The starting design is a 64-residue helical minibinder that lays its third helix against a subtilase-type protease inhibitor from Kutzneria. All the structures here are models, and whether an edit helps, hurts or preserves binding is decided by computation rather than measurement.

Target: MLRQLWVASLVLLSAVTVDQQGGVALRADEPQVGSELQLTKVAGAGDTVKRLERVLLCDPVGGDHPYGDAACHDLSVASSDFDHLPGDPNGVCATGSRHYDPVTVSATGIWEGTPITFEKTYDNPCKLRLHTGPVFEF

Starting binder: QLSPRERQRRQLRRLRRILRRVRRNPAGYSRAELEALLAEFIAAEGAGALAWALHRIYRRRFEQ

A model of the two together, with the target as the first chain:
């Protein structure tokens, strides 16, 4: 429905399904999809590569993200623009945290009905945290 | 006696009180104590925003 779904409505009028669970699935009752994102973080190099994955559900908050409420809030504020998340603007990167230690993050899934694909590499975990706040802090 | 929602609300109020105590004197907590509290906050349903606030305190104390 984010695009010109009025065209899809013309097609959907004939898309009636009947299943064993209770008959006709109404097109007007198309499920309101909240947001569901697969978040991935890959850090380290060579023998120390670590891959972490989390599912984030929003509206309502769910999944296995340790800071899910905060992550959903920041994504809502940014309208899913991962390059403009609120981040952690008062955070500090100490000298030992400023070396090159690349971390690549990604997000795929649906945000308020819209497909989302995002991927970016940050110079180190501290810069990742400053730019993305709770969203990739797992 | 307490419903599941009331138990959750009591838990969230308790965690908020703990967070206030930590904010008033962050230096009074060791790394291990803050890590244990953070694990407790992360495990509590609906406490993600409180957990994030505690995490920021932890990072300010121990990131060098």
């Amino acid at each position: 429905m984010l695009r010109q779904l009025w065209v899809a409505s013309l097609v959907l009028l004939s898309a009636v399904t009947v299943d064993q669970q209770g008959g006709v699935a109404l097109r007007a009752d198309e499920p309101q999809v909240g947001s569901e994102l697969q978040l991935t973080k890959v850090a380290g190099a060579g023998d120390t590569v670590k891959r972490l994955e989390r599912v984030l559900l929003c509206d309502p908050v769910g999944g296995d993200h340790p800071y899910g409420d905060a992550a959903c809030h920041d994504l809502s504020v940014a309208s899913s623009d991962f390059d403009h998340l609120p981040g952690d603007p008062n955070g500090v990167c100490a000298t030992g945290s400023r070396h090159y230690d690349p971390v690549t993050v990604s997000a795929t899934g649906i945000w308020e009905g819209t497909p989302i694909t995002f991927e970016k590499t940050y110079d180190n975990p501290c810069k990742l945290r400053l730019h993305t706040g709770p969203v990739f802090e797992f | 006696q307490l419903s599941p929602r009331e138990r959750q609300r009591r838990q969230l109020r308790r965690l908020r009180r703990i967070l206030r105590r930590v904010r008033r004197n962050p230096a009074g907590y060791s790394r291990a104590e803050l890590e244990a509290l953070l694990a407790e906050f992360i495990a509590a349903e609906g406490a993600g925003a409180l957990a994030w606030a505690l995490h920021r305190i932890y990072r300010r104390r121990f990131e060098q």

On the binder's third helix, W52 rests against target Y67, A70, G133, P134 and E137. Binder A51 and H55 also touch Y67, as does I42 from the second helix, which reaches target P66 too. The polar links from binder to target are the G48 backbone to D69, H55 and R59 to E137, R56 to D88, and E63 to R129. Each candidate is built on and compared with the best design so far, the parent.

If A43->R and R56->Q were made, binding would probably be compromised. Binder position 43 has no stable contact either way. Q56 reduces the salt bridge with target D88 to a hydrogen bond, and binder R59 loses its bridge to E137. Weaker charge pairing may be the cause, though neither edit is isolated.

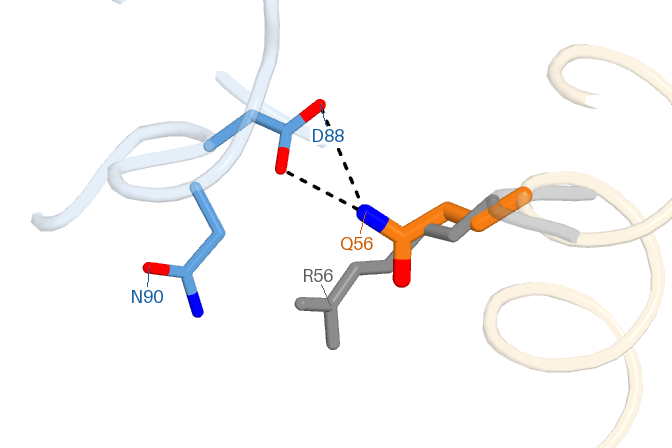
R56->Q near target D88 and N90, with the old side chain gray, the new one orange and target residues blue. These views use one predicted model apiece and draw its polar contacts as dashes; the text goes by what most predictions agree on, which may be fewer bonds.

The candidate with W52->Y and L54->F loses a great deal of predicted affinity. No reliable pose emerges, so there are no new contacts to read. Binder L54 has no steady hold on the target while W52 touches a broad patch, which makes the tyrosine the likelier suspect.

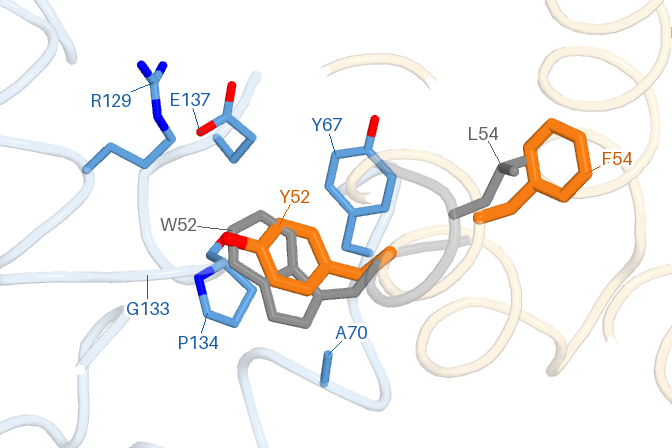
W52->Y and L54->F with target Y67, A70, R129, G133, P134 and E137.

In the modelled complex, A49->K is an affinity-enhancing edit. The alanine near the start of the third helix only grazes target D69 and A70. Lysine packs against both, reaches H73 and forms a backbone hydrogen bond to D69. Its long stem presumably covers surface that a methyl group cannot, and no salt bridge is involved. This becomes the parent.

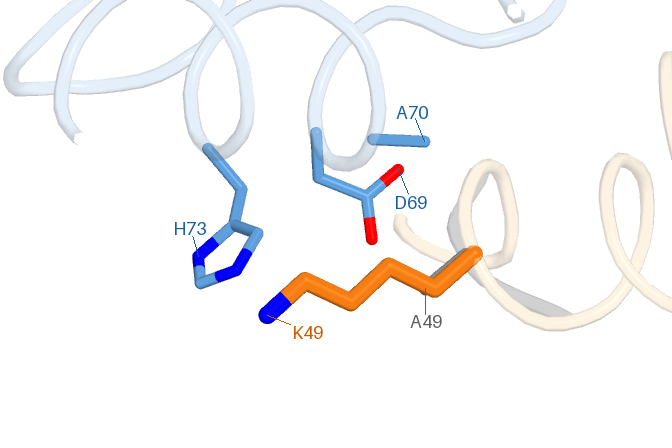
A49->K beside target D69, A70 and H73.

Introduce I42->V and Q64->L and you get essentially no shift in predicted binding. The shorter valine keeps target P66 but loses Y67. At the binder's tail, Q64 only brushes A94 and G96, whereas L64 makes a backbone hydrogen bond to R129 as binder E63 loses its bridge there. Gains and losses may cancel, and the parent stays.

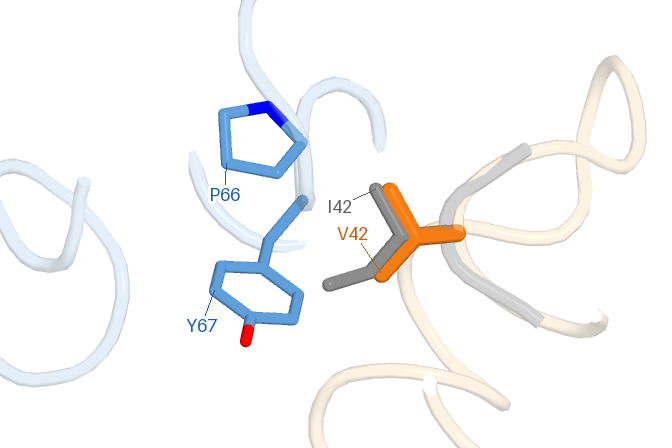
I42->V beside target P66 and Y67.

Make L38->Q and A47->M, and binding would probably be improved. On the second helix, glutamine turns a glancing contact with target Y67 into a hydrogen bond, which leucine's side chain cannot form. Loop position 47 hardly meets D69 before or after. The contacts point to Q38 without proving it, and both edits carry forward.

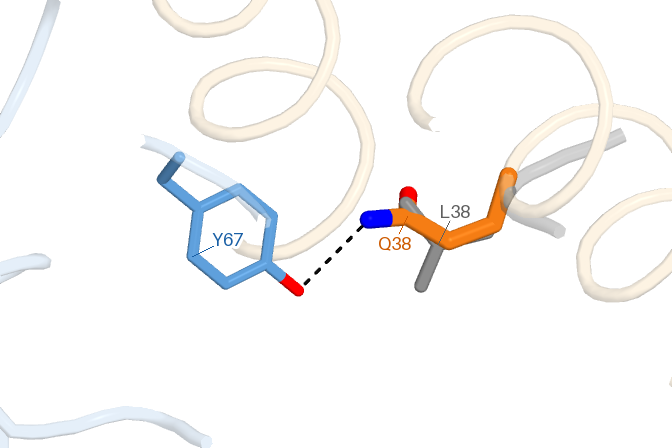
L38->Q beside target Y67.

The I42->P, R56->Q candidate suffers a large predicted loss of affinity, with no trustworthy pose. In the parent, I42 lies on target P66 and Y67, and R56 pairs with D88. The earlier Q56 candidate still docks, so proline disrupting the second helix is a reasonable guess.

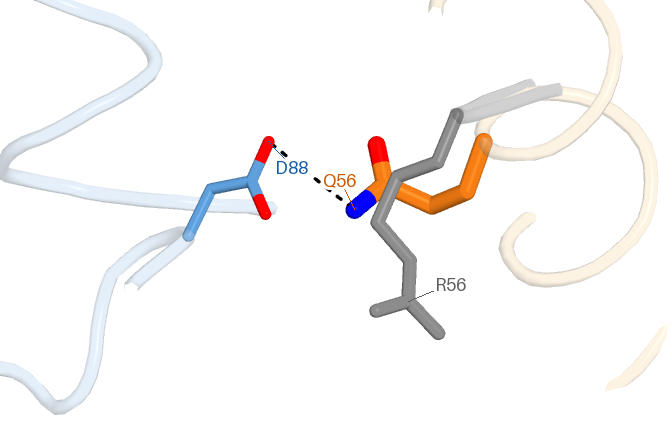
R56->Q beside target D88.

W52->F comes out as an affinity-neutral edit in the model. Phenylalanine gives up target A70 and R129 but keeps Y67, G133, P134 and E137. A smaller nonpolar ring apparently covers enough of the patch in this background. The parent keeps its tryptophan.

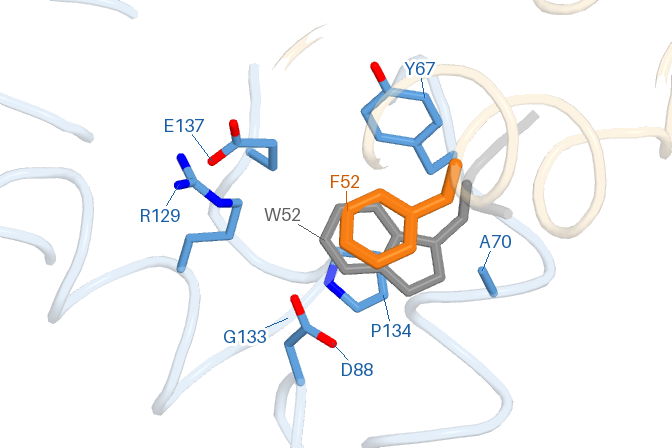
W52->F among target Y67, A70, D88, R129, G133, P134 and E137.

Introduce Q11->E and H55->R and the prediction is a steep decline in binding. Position 11, on the first helix, has no lasting contact in either form. H55 packs against and hydrogen-bonds to both target Y67 and E137. Arginine gains a salt bridge to E137 but retains only packing on Y67, so a compact fit may matter more here than charge.

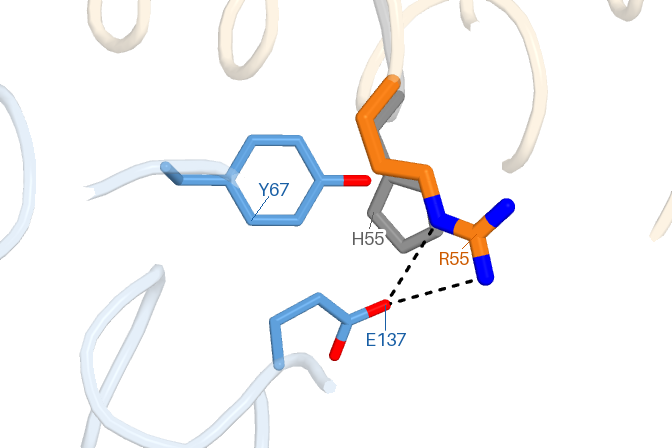
H55->R beside target Y67 and E137.

If W52->Y were made alone, binding would probably be severely compromised. The model finds no convincing pose, so this edit can account for the earlier collapse without L54->F. Since phenylalanine is tolerated on this same parent, the likely problem is tyrosine's hydroxyl, which may crowd the patch or be buried without a partner.

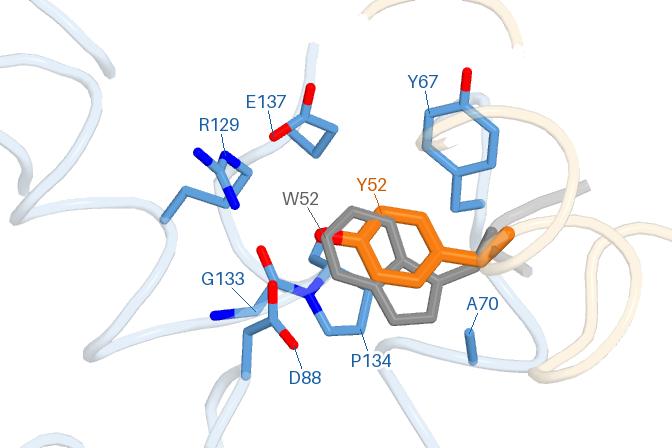
W52->Y among target Y67, A70, D88, R129, G133, P134 and E137.

The candidate with M47->A and A51->G gains predicted affinity. Position 47 returns to alanine and still only skims target D69. Glycine gives up most of the packing of A51 on Y67, while binder W52 loses A70 and R56 loses its salt bridge to D88. These losses don't explain the gain, although removing a methyl group might let the helix settle differently. This is the new parent.

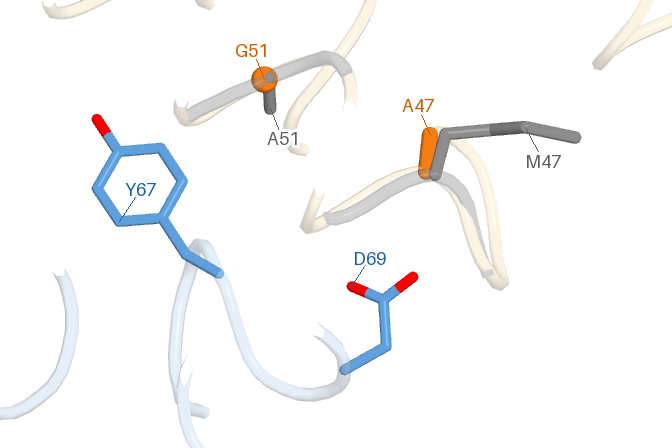
A51->G and M47->A near target Y67 and D69.

For the modelled complex, W52->F with E63->L is a strongly affinity-reducing pair. The binder takes a different pose, in which neither new residue holds the target steadily. The parent's broad W52 contact goes, as do the E63 hydrogen bond to target S97 and bridge to R129. F52 is tolerated on the previous parent, so the cause could be the leucine, the combination or the new background.

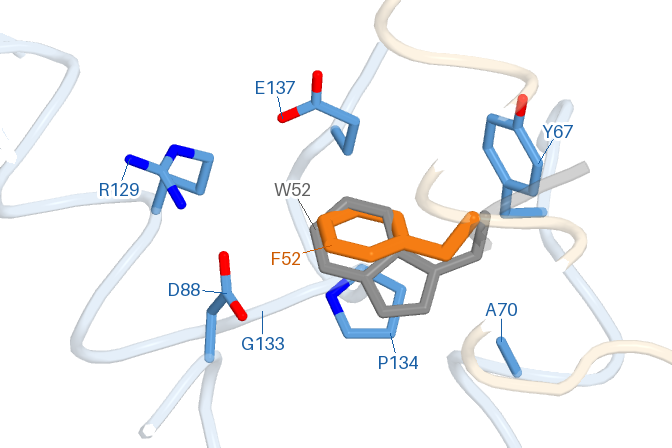
W52->F with target Y67, A70, D88, R129, G133, P134 and E137.

Introduce H55->L and expect a decline in binding. Leucine still packs on target Y67 and E137 but cannot hydrogen-bond to them. Binder W52 also loses Y67 and R129, and E63 loses its bond to S97. Restored links from binder Q38 to Y67 and R56 to D88 apparently don't compensate.

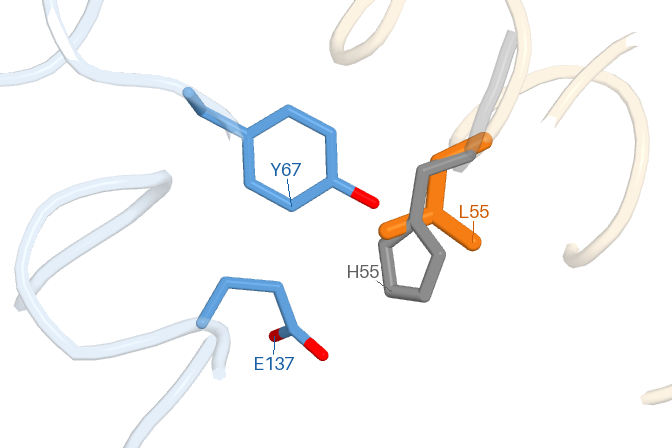
H55->L beside target Y67 and E137.

If H55->L and R59->H were made together, binding would probably be about unchanged. L55 again packs without hydrogen bonds, and Q38 again bonds to target Y67. H59 stays against target R129 and gives up the E137 bridge, but it also removes a close approach between positive charges. Compared with L55 alone, R59->H recovers the loss, perhaps by easing that repulsion. The parent stands.

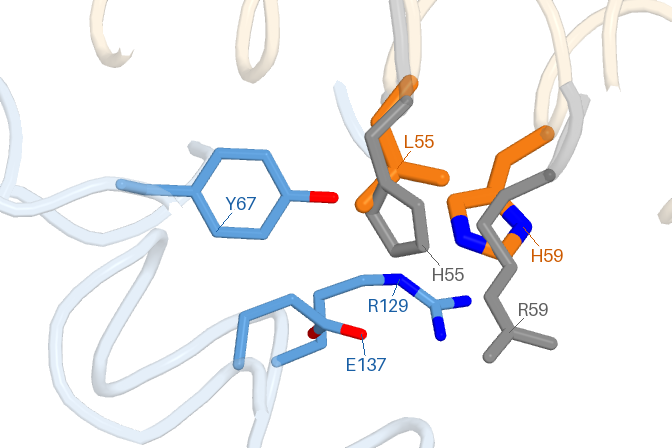
H55->L and R59->H with target Y67, R129 and E137.

The G51->A, H55->R candidate is predicted to lose much of its affinity. Alanine restores packing on target Y67, and binder W52 regains A70. Arginine again swaps histidine's hydrogen bonds for an E137 bridge, while binder E63 loses both S97 and R129. Two poor results with R55 cast suspicion on it, though neither tests it alone.

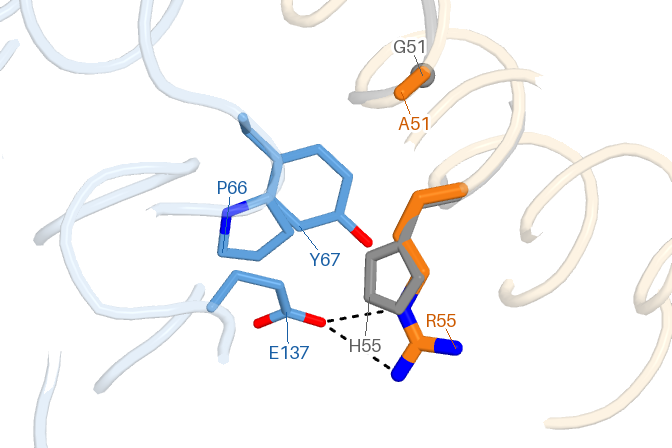
H55->R and G51->A near target P66, Y67 and E137.

Computationally, I42->F with E63->M is a sharply affinity-reducing combination, with no dependable pose. Phenylalanine may be too bulky where I42 meets target P66 and Y67, and methionine lacks the carboxylate that pairs with S97 and R129. Either could be responsible.

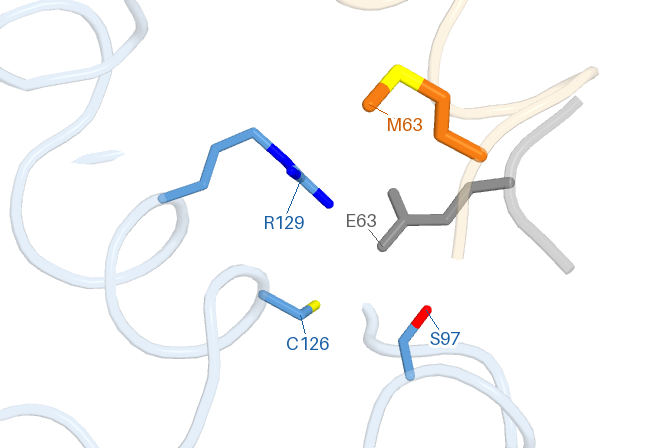
E63->M, laid onto the parent's pose, with target S97, C126 and R129.

Introduce I42->Y and E63->S and you get a large decline in predicted binding. Tyrosine touches target P66 but not Y67. The short serine loses S97 and R129 and just brushes A94. Binder R59 also loses its E137 bridge, and regained contacts from W52 to A70 and R56 to D88 seem not to offset this. The two edits can't be separated.

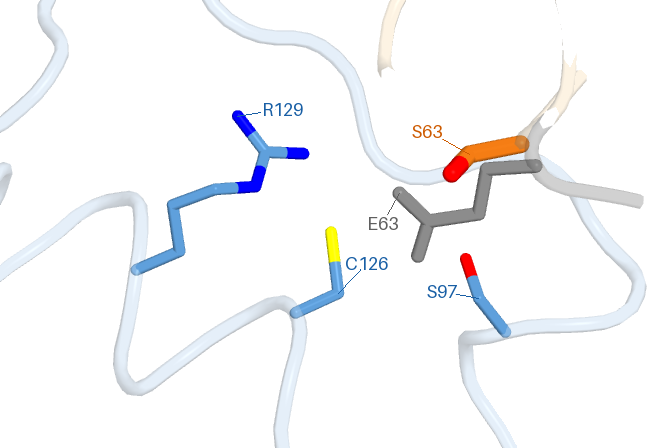
E63->S near target S97, C126 and R129.

The best design overall carries L38->Q, A49->K and A51->G. It has a confidently modelled interface and is predicted to bind far better than the start.

Final binder: QLSPRERQRRQLRRLRRILRRVRRNPAGYSRAELEALQAEFIAAEGAGKLGWALHRIYRRRFEQ

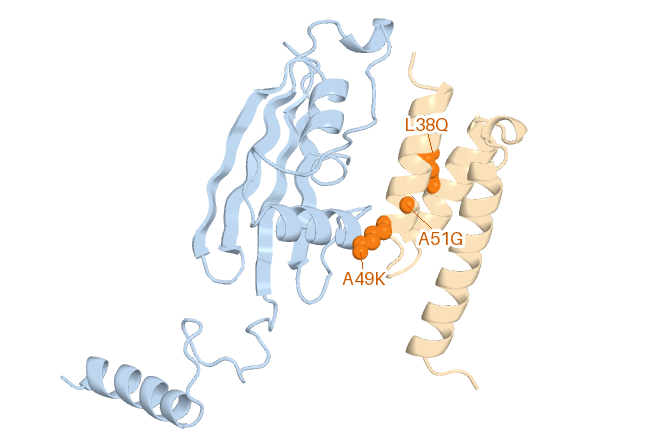
The final complex, with the target pale blue, the binder pale orange and side chains that differ from the start as orange spheres.

The predictions favor a binder whose third helix covers the target surface around Y67, P134 and E137. Binder position 52 wants a large aromatic without a hydroxyl: tryptophan is safest, phenylalanine holds up in one setting, and tyrosine is to be avoided. Position 55 prefers histidine, which both packs and hydrogen-bonds. Arginine fares badly there, and leucine breaks even only alongside H59. Lysine at 49 extends the interface over target D69, A70 and H73, and is the one gain tied to a single edit.

Glutamine at 38 and glycine at 51 are favored with less certainty, since each arrives with a second edit and the Q38 hydrogen bond is absent from the final model. Position 42 suits a branched aliphatic residue against target P66, while candidates with proline or aromatics there do poorly. At the edge, the models support keeping binder R56 by target D88, R59 by E137, and E63 by S97 and R129, though none is changed alone. Individual salt bridges can disappear at no net predicted cost, so judge the whole fit before adding charge.